The target is a DUF1330 domain-containing protein from Rhodospirillales.

Target sequence: MSAYMIFDVRRGDDRDAMKPYGEKVMSTLEPYGGKIIAASDDVVVREGDWDFDRILIVEFPSMEAAQAWYDSPEYQEILPIRLKANSDQMVIVDGLSAD

Starting nanobody, numbered sequentially along the chain: QVQLVESGGGLVQAGGSLRLSCAASGRIFDLYSTGWFRQAQGKEREFVATIIWLNGKTYYTNSVKGRFTISRDDATNTVYLQMNSLKPEDTAIYYCAASSDWWYSDPEEEDDYSYWGQGTQVTVSS

All structures and effects on binding described here were computed by a model, and none was measured.

## Variant 1: Y32→L

With Y32→L in the binder's CDR1, predicted binding was weaker than for the starting design, the first incumbent. The tyrosine had rested against target R54, and with leucine the model could not place the binder reliably. An aromatic face may suit the arginine's flat guanidinium group better than a branched aliphatic chain does.

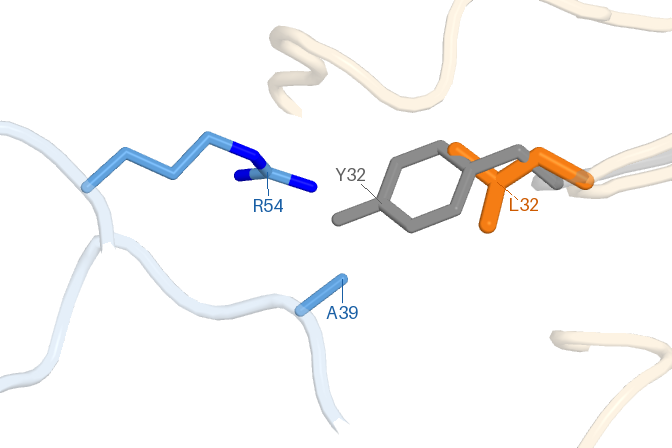
Y32→L near target A39 and R54, with the old side chain gray, the new one orange and target residues blue. In every panel, a dashed line is a polar contact in that particular model; the text counts only contacts that most of the models share.

## Variant 2: S105→A and E109→D

The CDR3 pair S105→A and E109→D came out behind in the prediction. Binder S105 had made backbone hydrogen bonds to target R11 and R54, which alanine only grazed. At binder position 109, packing against target R15 gave way to a salt bridge. Neighboring binder residues also shifted, so the cost could not be assigned to either substitution.

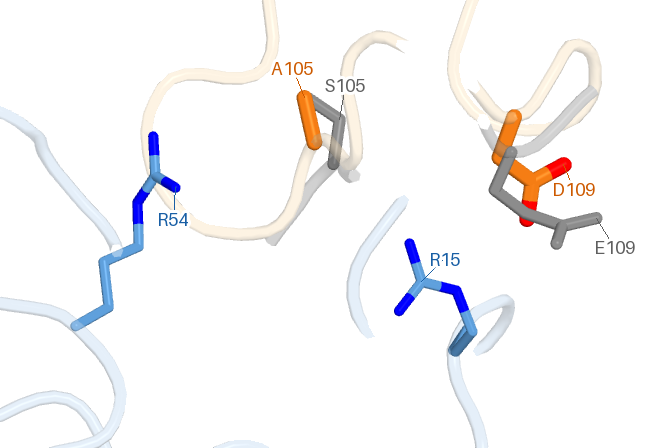
S105→A and E109→D with target R15 and R54.

## Variant 3: W103→Y

W103→Y in CDR3 was predicted to destabilize the complex. The tryptophan had nestled among target F7, Y21, V25, I36 and L56, with a backbone hydrogen bond to R54. Tyrosine kept L56 but otherwise turned toward V9, M18 and R82, hydrogen bonding to N86 and D88. These polar links apparently could not replace a broad indole in a hydrophobic pocket.

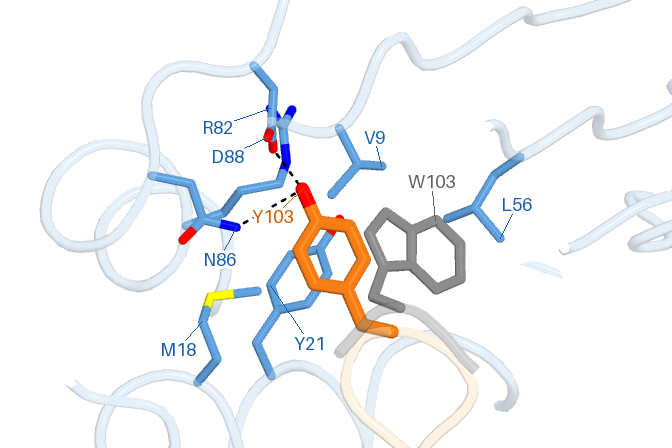
W103→Y with target V9, M18, Y21, L56, R82, N86 and D88.

## Variant 4: E109→D

On its own, E109→D made the binder less likely to bind, by the model. Glutamate had lain against target R15, while the shorter aspartate found no lasting partner. Binder Y104 shifted, and binder W103 lost its backbone hydrogen bond to target R54. The charge was unchanged, so the cost may have come from disturbing the loop.

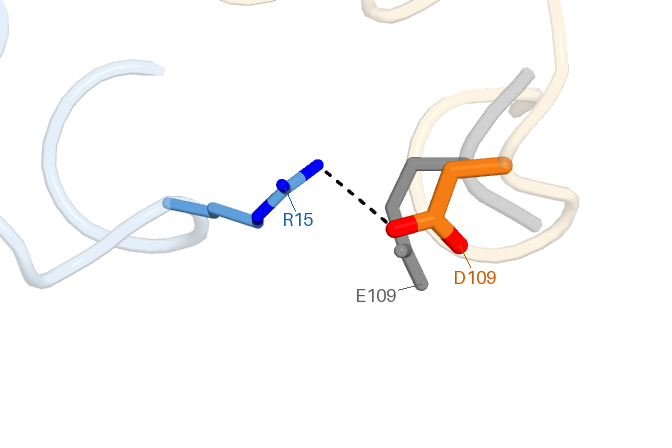
E109→D beside target R15.

## Variant 5: S114→G

The CDR3 substitution S114→G was predicted to be deleterious. Serine had hydrogen bonded to E23 on a target helix, and glycine made no persistent contact. Removing the hydroxyl probably cost that bond, and glycine may also have loosened the loop.

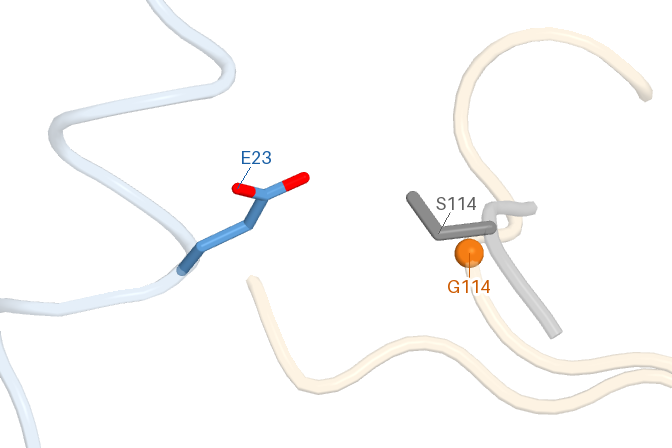
S114→G beside target E23.

## Variant 6: L54→N

Predicted binding weakened with L54→N in CDR2. The binder's leucine had covered A38 on a target strand, whereas asparagine settled on nothing, and binder W102 lost contact with target M26. A polar amide is plausibly a poor match for this nonpolar patch.

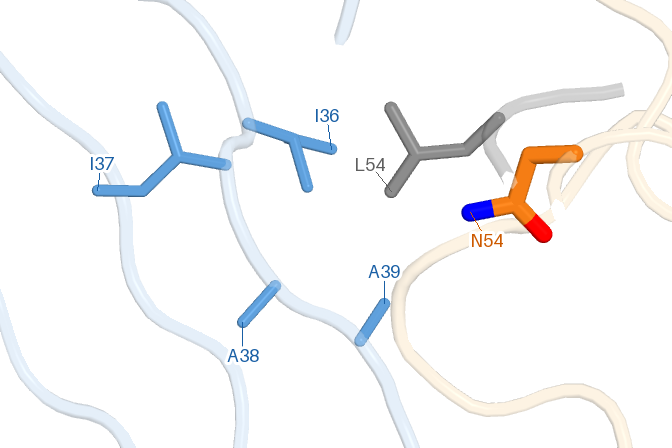
L54→N with target I36, I37, A38 and A39.

## Variant 7: L54→G and D111→Y

Combining L54→G in CDR2 with D111→Y in CDR3 left the design behind the incumbent in the prediction. The leucine had touched target A38, and the aspartate had a backbone hydrogen bond to target K19. No dependable binding geometry emerged. Losing the leucine may again have mattered, but the two effects could not be separated.

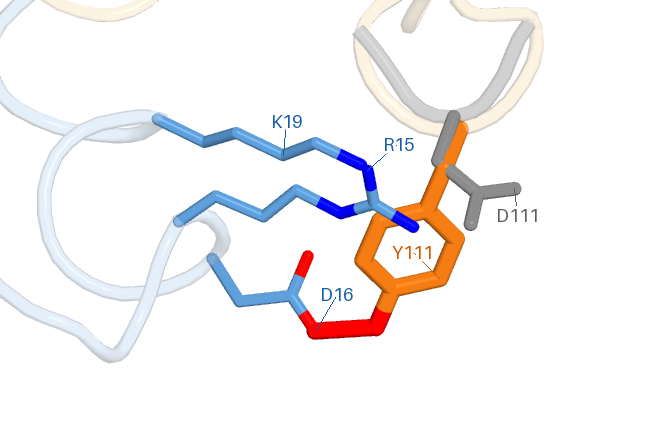
D111→Y with target R15, D16 and K19.

## Variant 8: W103→L

By the model, W103→L was less likely to bind, and the binder's placement became uncertain. Leucine is hydrophobic but much smaller than the tryptophan that had spanned the pocket around target F7, Y21 and L56. Together with the tyrosine result, this suggested that the pocket selects for size and shape as well.

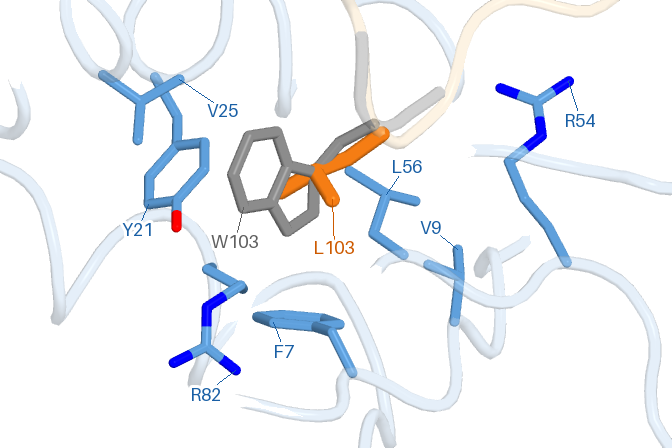
W103→L with target F7, V9, Y21, V25, R54, L56 and R82.

## Variant 9: W102→S and W103→D

Together, W102→S and W103→D were predicted to destabilize the complex severely. Binder W102 had lain across target M26, I36 and A39, and both tryptophans had backbone hydrogen bonds to target R54. The model found no convincing arrangement without them. Removing both rings while offering a charge to a hydrophobic pocket was the likely cause, though each share is unknown.

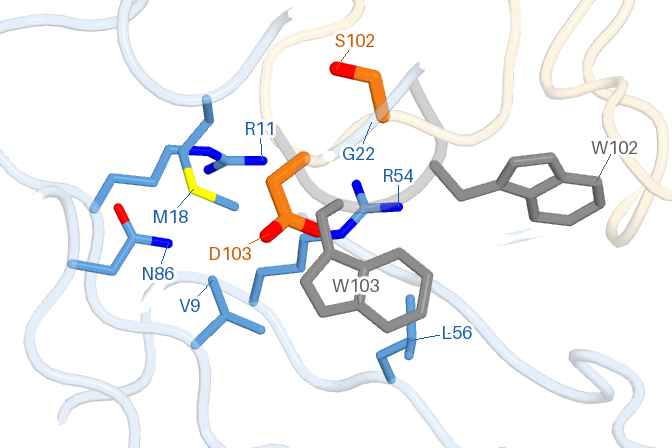
W102→S and W103→D with target V9, R11, M18, G22, R54, L56 and N86.

## Variant 10: Y104→T

Y104→T in CDR3 came out ahead in the prediction and became the incumbent. Tyrosine had contacted target V9, R11, M18, Y21 and D88, hydrogen bonding to the last. Threonine kept R11 and M18 and added a backbone hydrogen bond to R15.

Binder W103 gained target M18 and R82 while releasing I36, and binder S105 and E109 lost their links to target R11 and R15, respectively. The smaller residue may have let the loop seat better, despite touching less of the target itself.

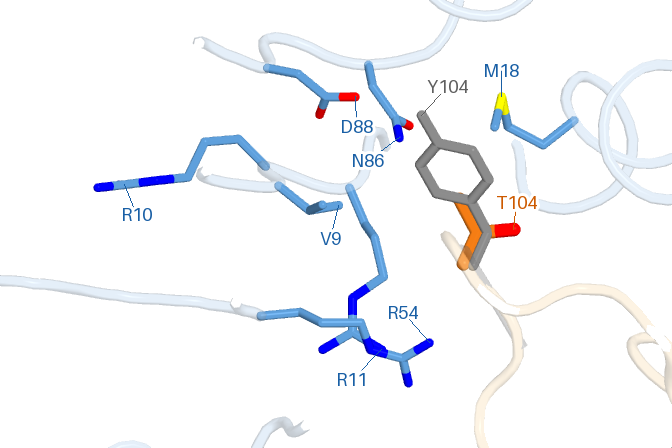
Y104→T with target V9, R10, R11, M18, R54, N86 and D88.

## Variant 11: Y32→F

Y32→F, made on the T104 incumbent, was predicted to be neutral and was not kept. Both rings only brushed target A39 and R54. The hydroxyl therefore seemed dispensable, while the earlier leucine result hinted that the ring mattered, perhaps by supporting the binder's own loops.

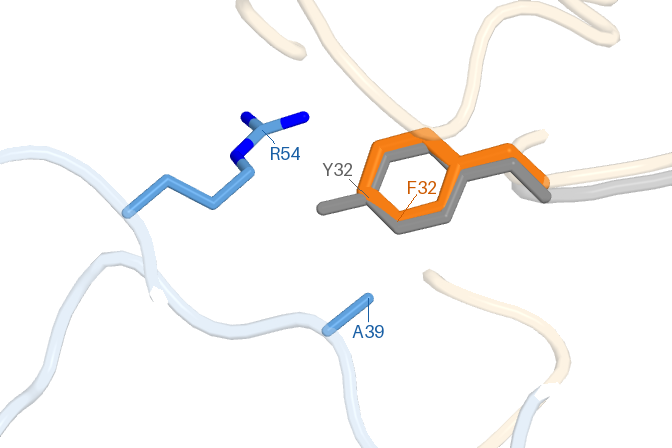
Y32→F near target A39 and R54.

## Variant 12: S100→A

Predicted binding was essentially unchanged by S100→A in CDR3, so the incumbent stayed. Either residue merely skimmed target G22, suggesting that the hydroxyl contributed little. Binder K57 gained packing against target D42 without evident benefit.

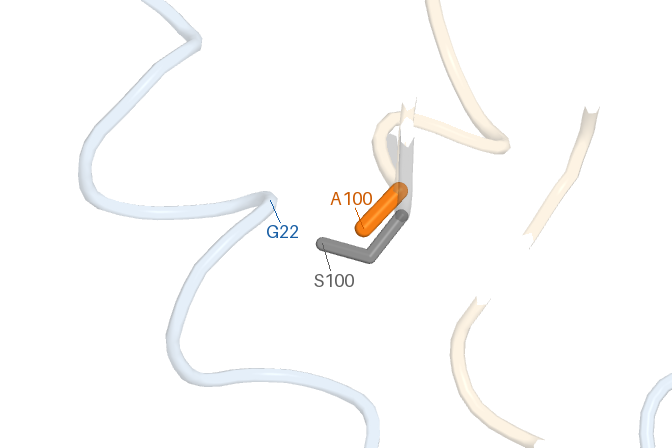
S100→A beside target G22.

## Variant 13: S100→Q and S105→K

The pair S100→Q and S105→K fell far behind in the prediction, leaving no trustworthy model of the complex. The serines had sat near target G22 and, through a backbone hydrogen bond, R54. Longer side chains may have crowded the interface, and lysine would bring positive charge toward target R11, R15 and R54. Neither substitution was tested alone.

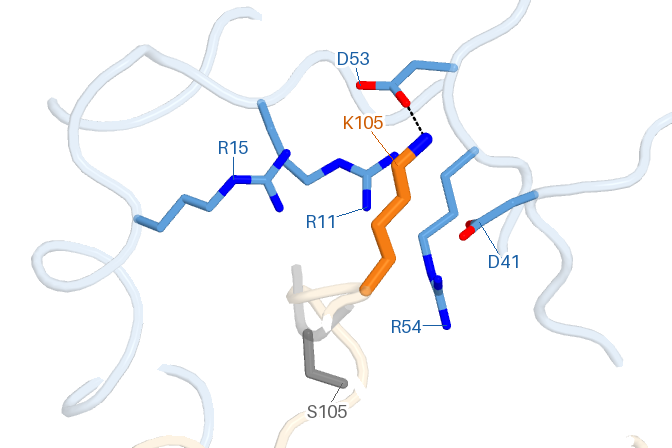
S105→K with target R11, R15, D41, D53 and R54.

## Variant 14: D112→Q

D112→Q in CDR3 was about as likely to bind as the incumbent, by the model, and was set aside. Aspartate's salt bridge to target R15 gave way to glancing contact with R15, D16 and K19, and binder T104 lost its backbone hydrogen bond to R15. Salt bridges open to water often contribute little, which may explain the tolerance.

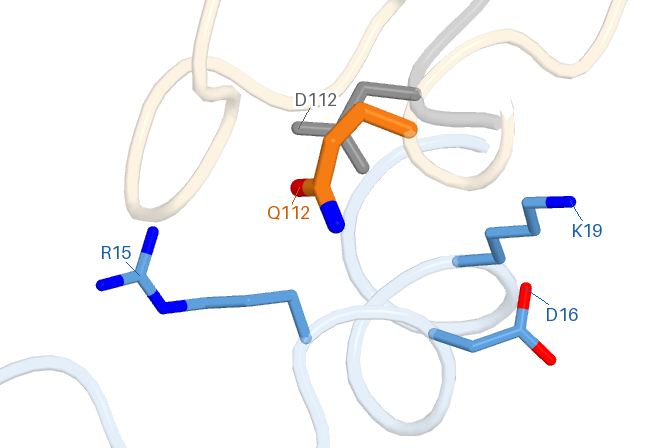
D112→Q with target R15, D16 and K19.

## Variant 15: R27→P

In CDR1, R27→P was predicted to be deleterious. The binder's arginine had formed a salt bridge with target E30, and proline had no stable partner. Both the lost charge and proline's constraint on the backbone could have contributed.

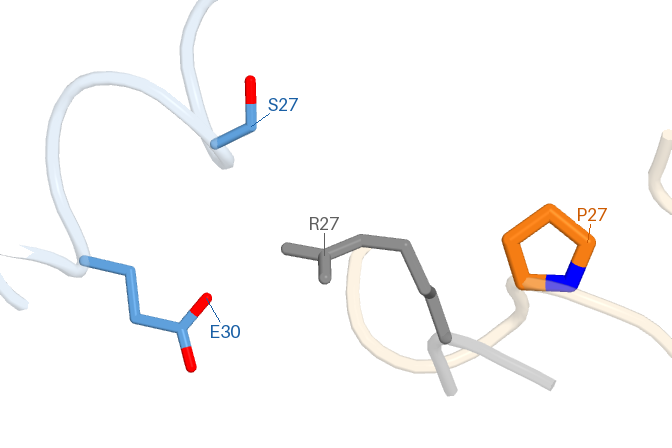
Binder R27→P near target S27 and E30.

## Variant 16: S105→D

S105→D gave weaker predicted binding. Serine's backbone hydrogen bond to target R54 disappeared, and aspartate only grazed target R11 and R15. Nearby arginines did not guarantee a salt bridge, and the position may simply favor a small, uncharged side chain.

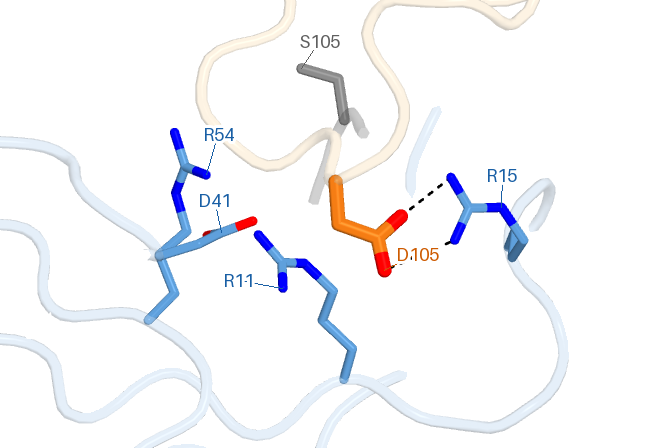
S105→D with target R11, R15, D41 and R54.

## Variant 17: W102→H and S105→A

W102→H with S105→A was predicted to stabilize the complex, and both entered the incumbent. Histidine gave up tryptophan's contact with target M26 but kept I36 and A39, and both positions retained their backbone hydrogen bonds to target R54. Binder W103 regained target I36, while binder E109 and K57 packed against target R15 and D42, respectively. Binder T104 lost its bond to R15.

Smaller side chains may have eased the loop's fit, but neither substitution can take the credit alone. S105→A had also appeared in variant 2, with a different partner and background.

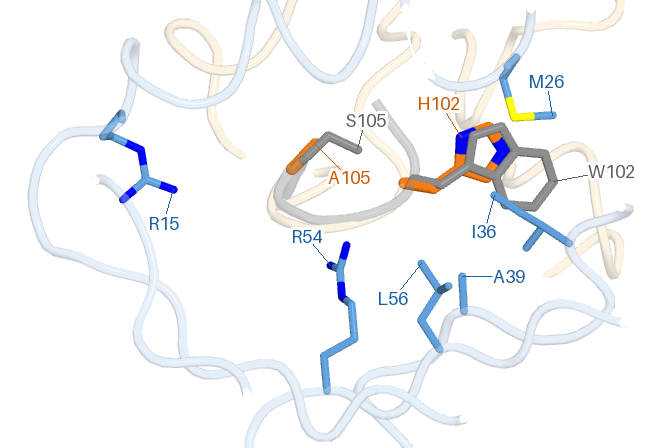
W102→H and S105→A with target R15, M26, I36, A39, R54 and L56.

## Variant 18: F29→S

With F29→S in CDR1, predicted binding was stronger, and this variant became the incumbent. Phenylalanine had scarcely reached target M26, whereas serine hydrogen bonded to target E30. Binder R27 also settled against target S27, although binder D30 and K57 lost their packing against target M26 and D42, respectively. A small hydrogen bond donor apparently suited this acidic spot better than an underused ring.

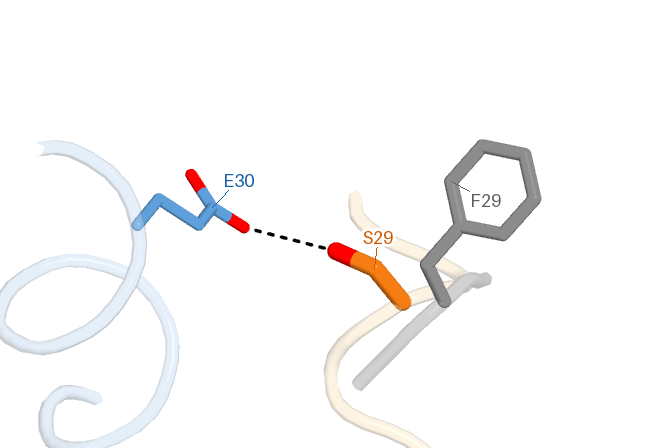
F29→S beside target E30.

## What the predictions favor

The best design overall carried F29→S, W102→H, Y104→T and S105→A. It came out far ahead of the start in the prediction, with a confidently modelled interface.

Final sequence: QVQLVESGGGLVQAGGSLRLSCAASGRISDLYSTGWFRQAQGKEREFVATIIWLNGKTYYTNSVKGRFTISRDDATNTVYLQMNSLKPEDTAIYYCAASSDHWTADPEEEDDYSYWGQGTQVTVSS

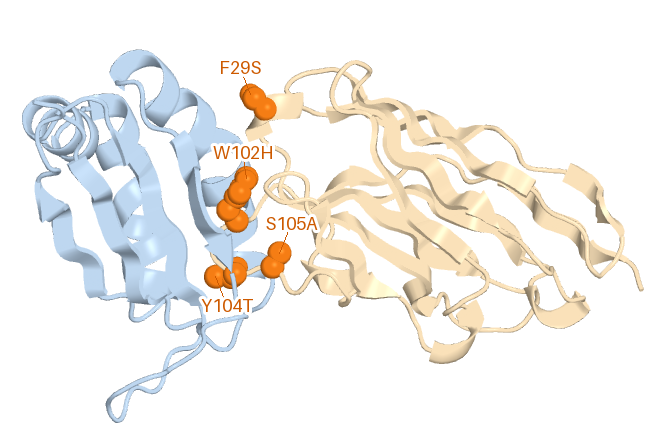
The final complex, with the target pale blue, the binder pale orange and side chains that differ from the start as orange spheres.

The predictions favor a tryptophan at binder position 103, filling the pocket formed by target F7, V9, M18, Y21, V25, I36, L56 and R82. Around it they favor more compact residues: threonine at 104, and histidine at 102 paired with alanine at 105. The backbone at 102, 103 and 105 hydrogen bonds to target R54, so the loop's shape probably matters as much as its side chains.

At the edges, the model prefers binder R27 and S29 facing target E30, a hydrophobic L54 over target I36 to A38, and an aromatic ring at 32. It also favors glutamate over aspartate at 109, beside target R15, and a serine at 114, which bonded to target E23 in the starting design. Alanine at 100 and glutamine at 112 were tolerated without predicted gain.

The changes to avoid, by these predictions, are shrinking W103, putting a charge at 105, making binder position 54 polar, and placing proline at 27 or glycine at 114.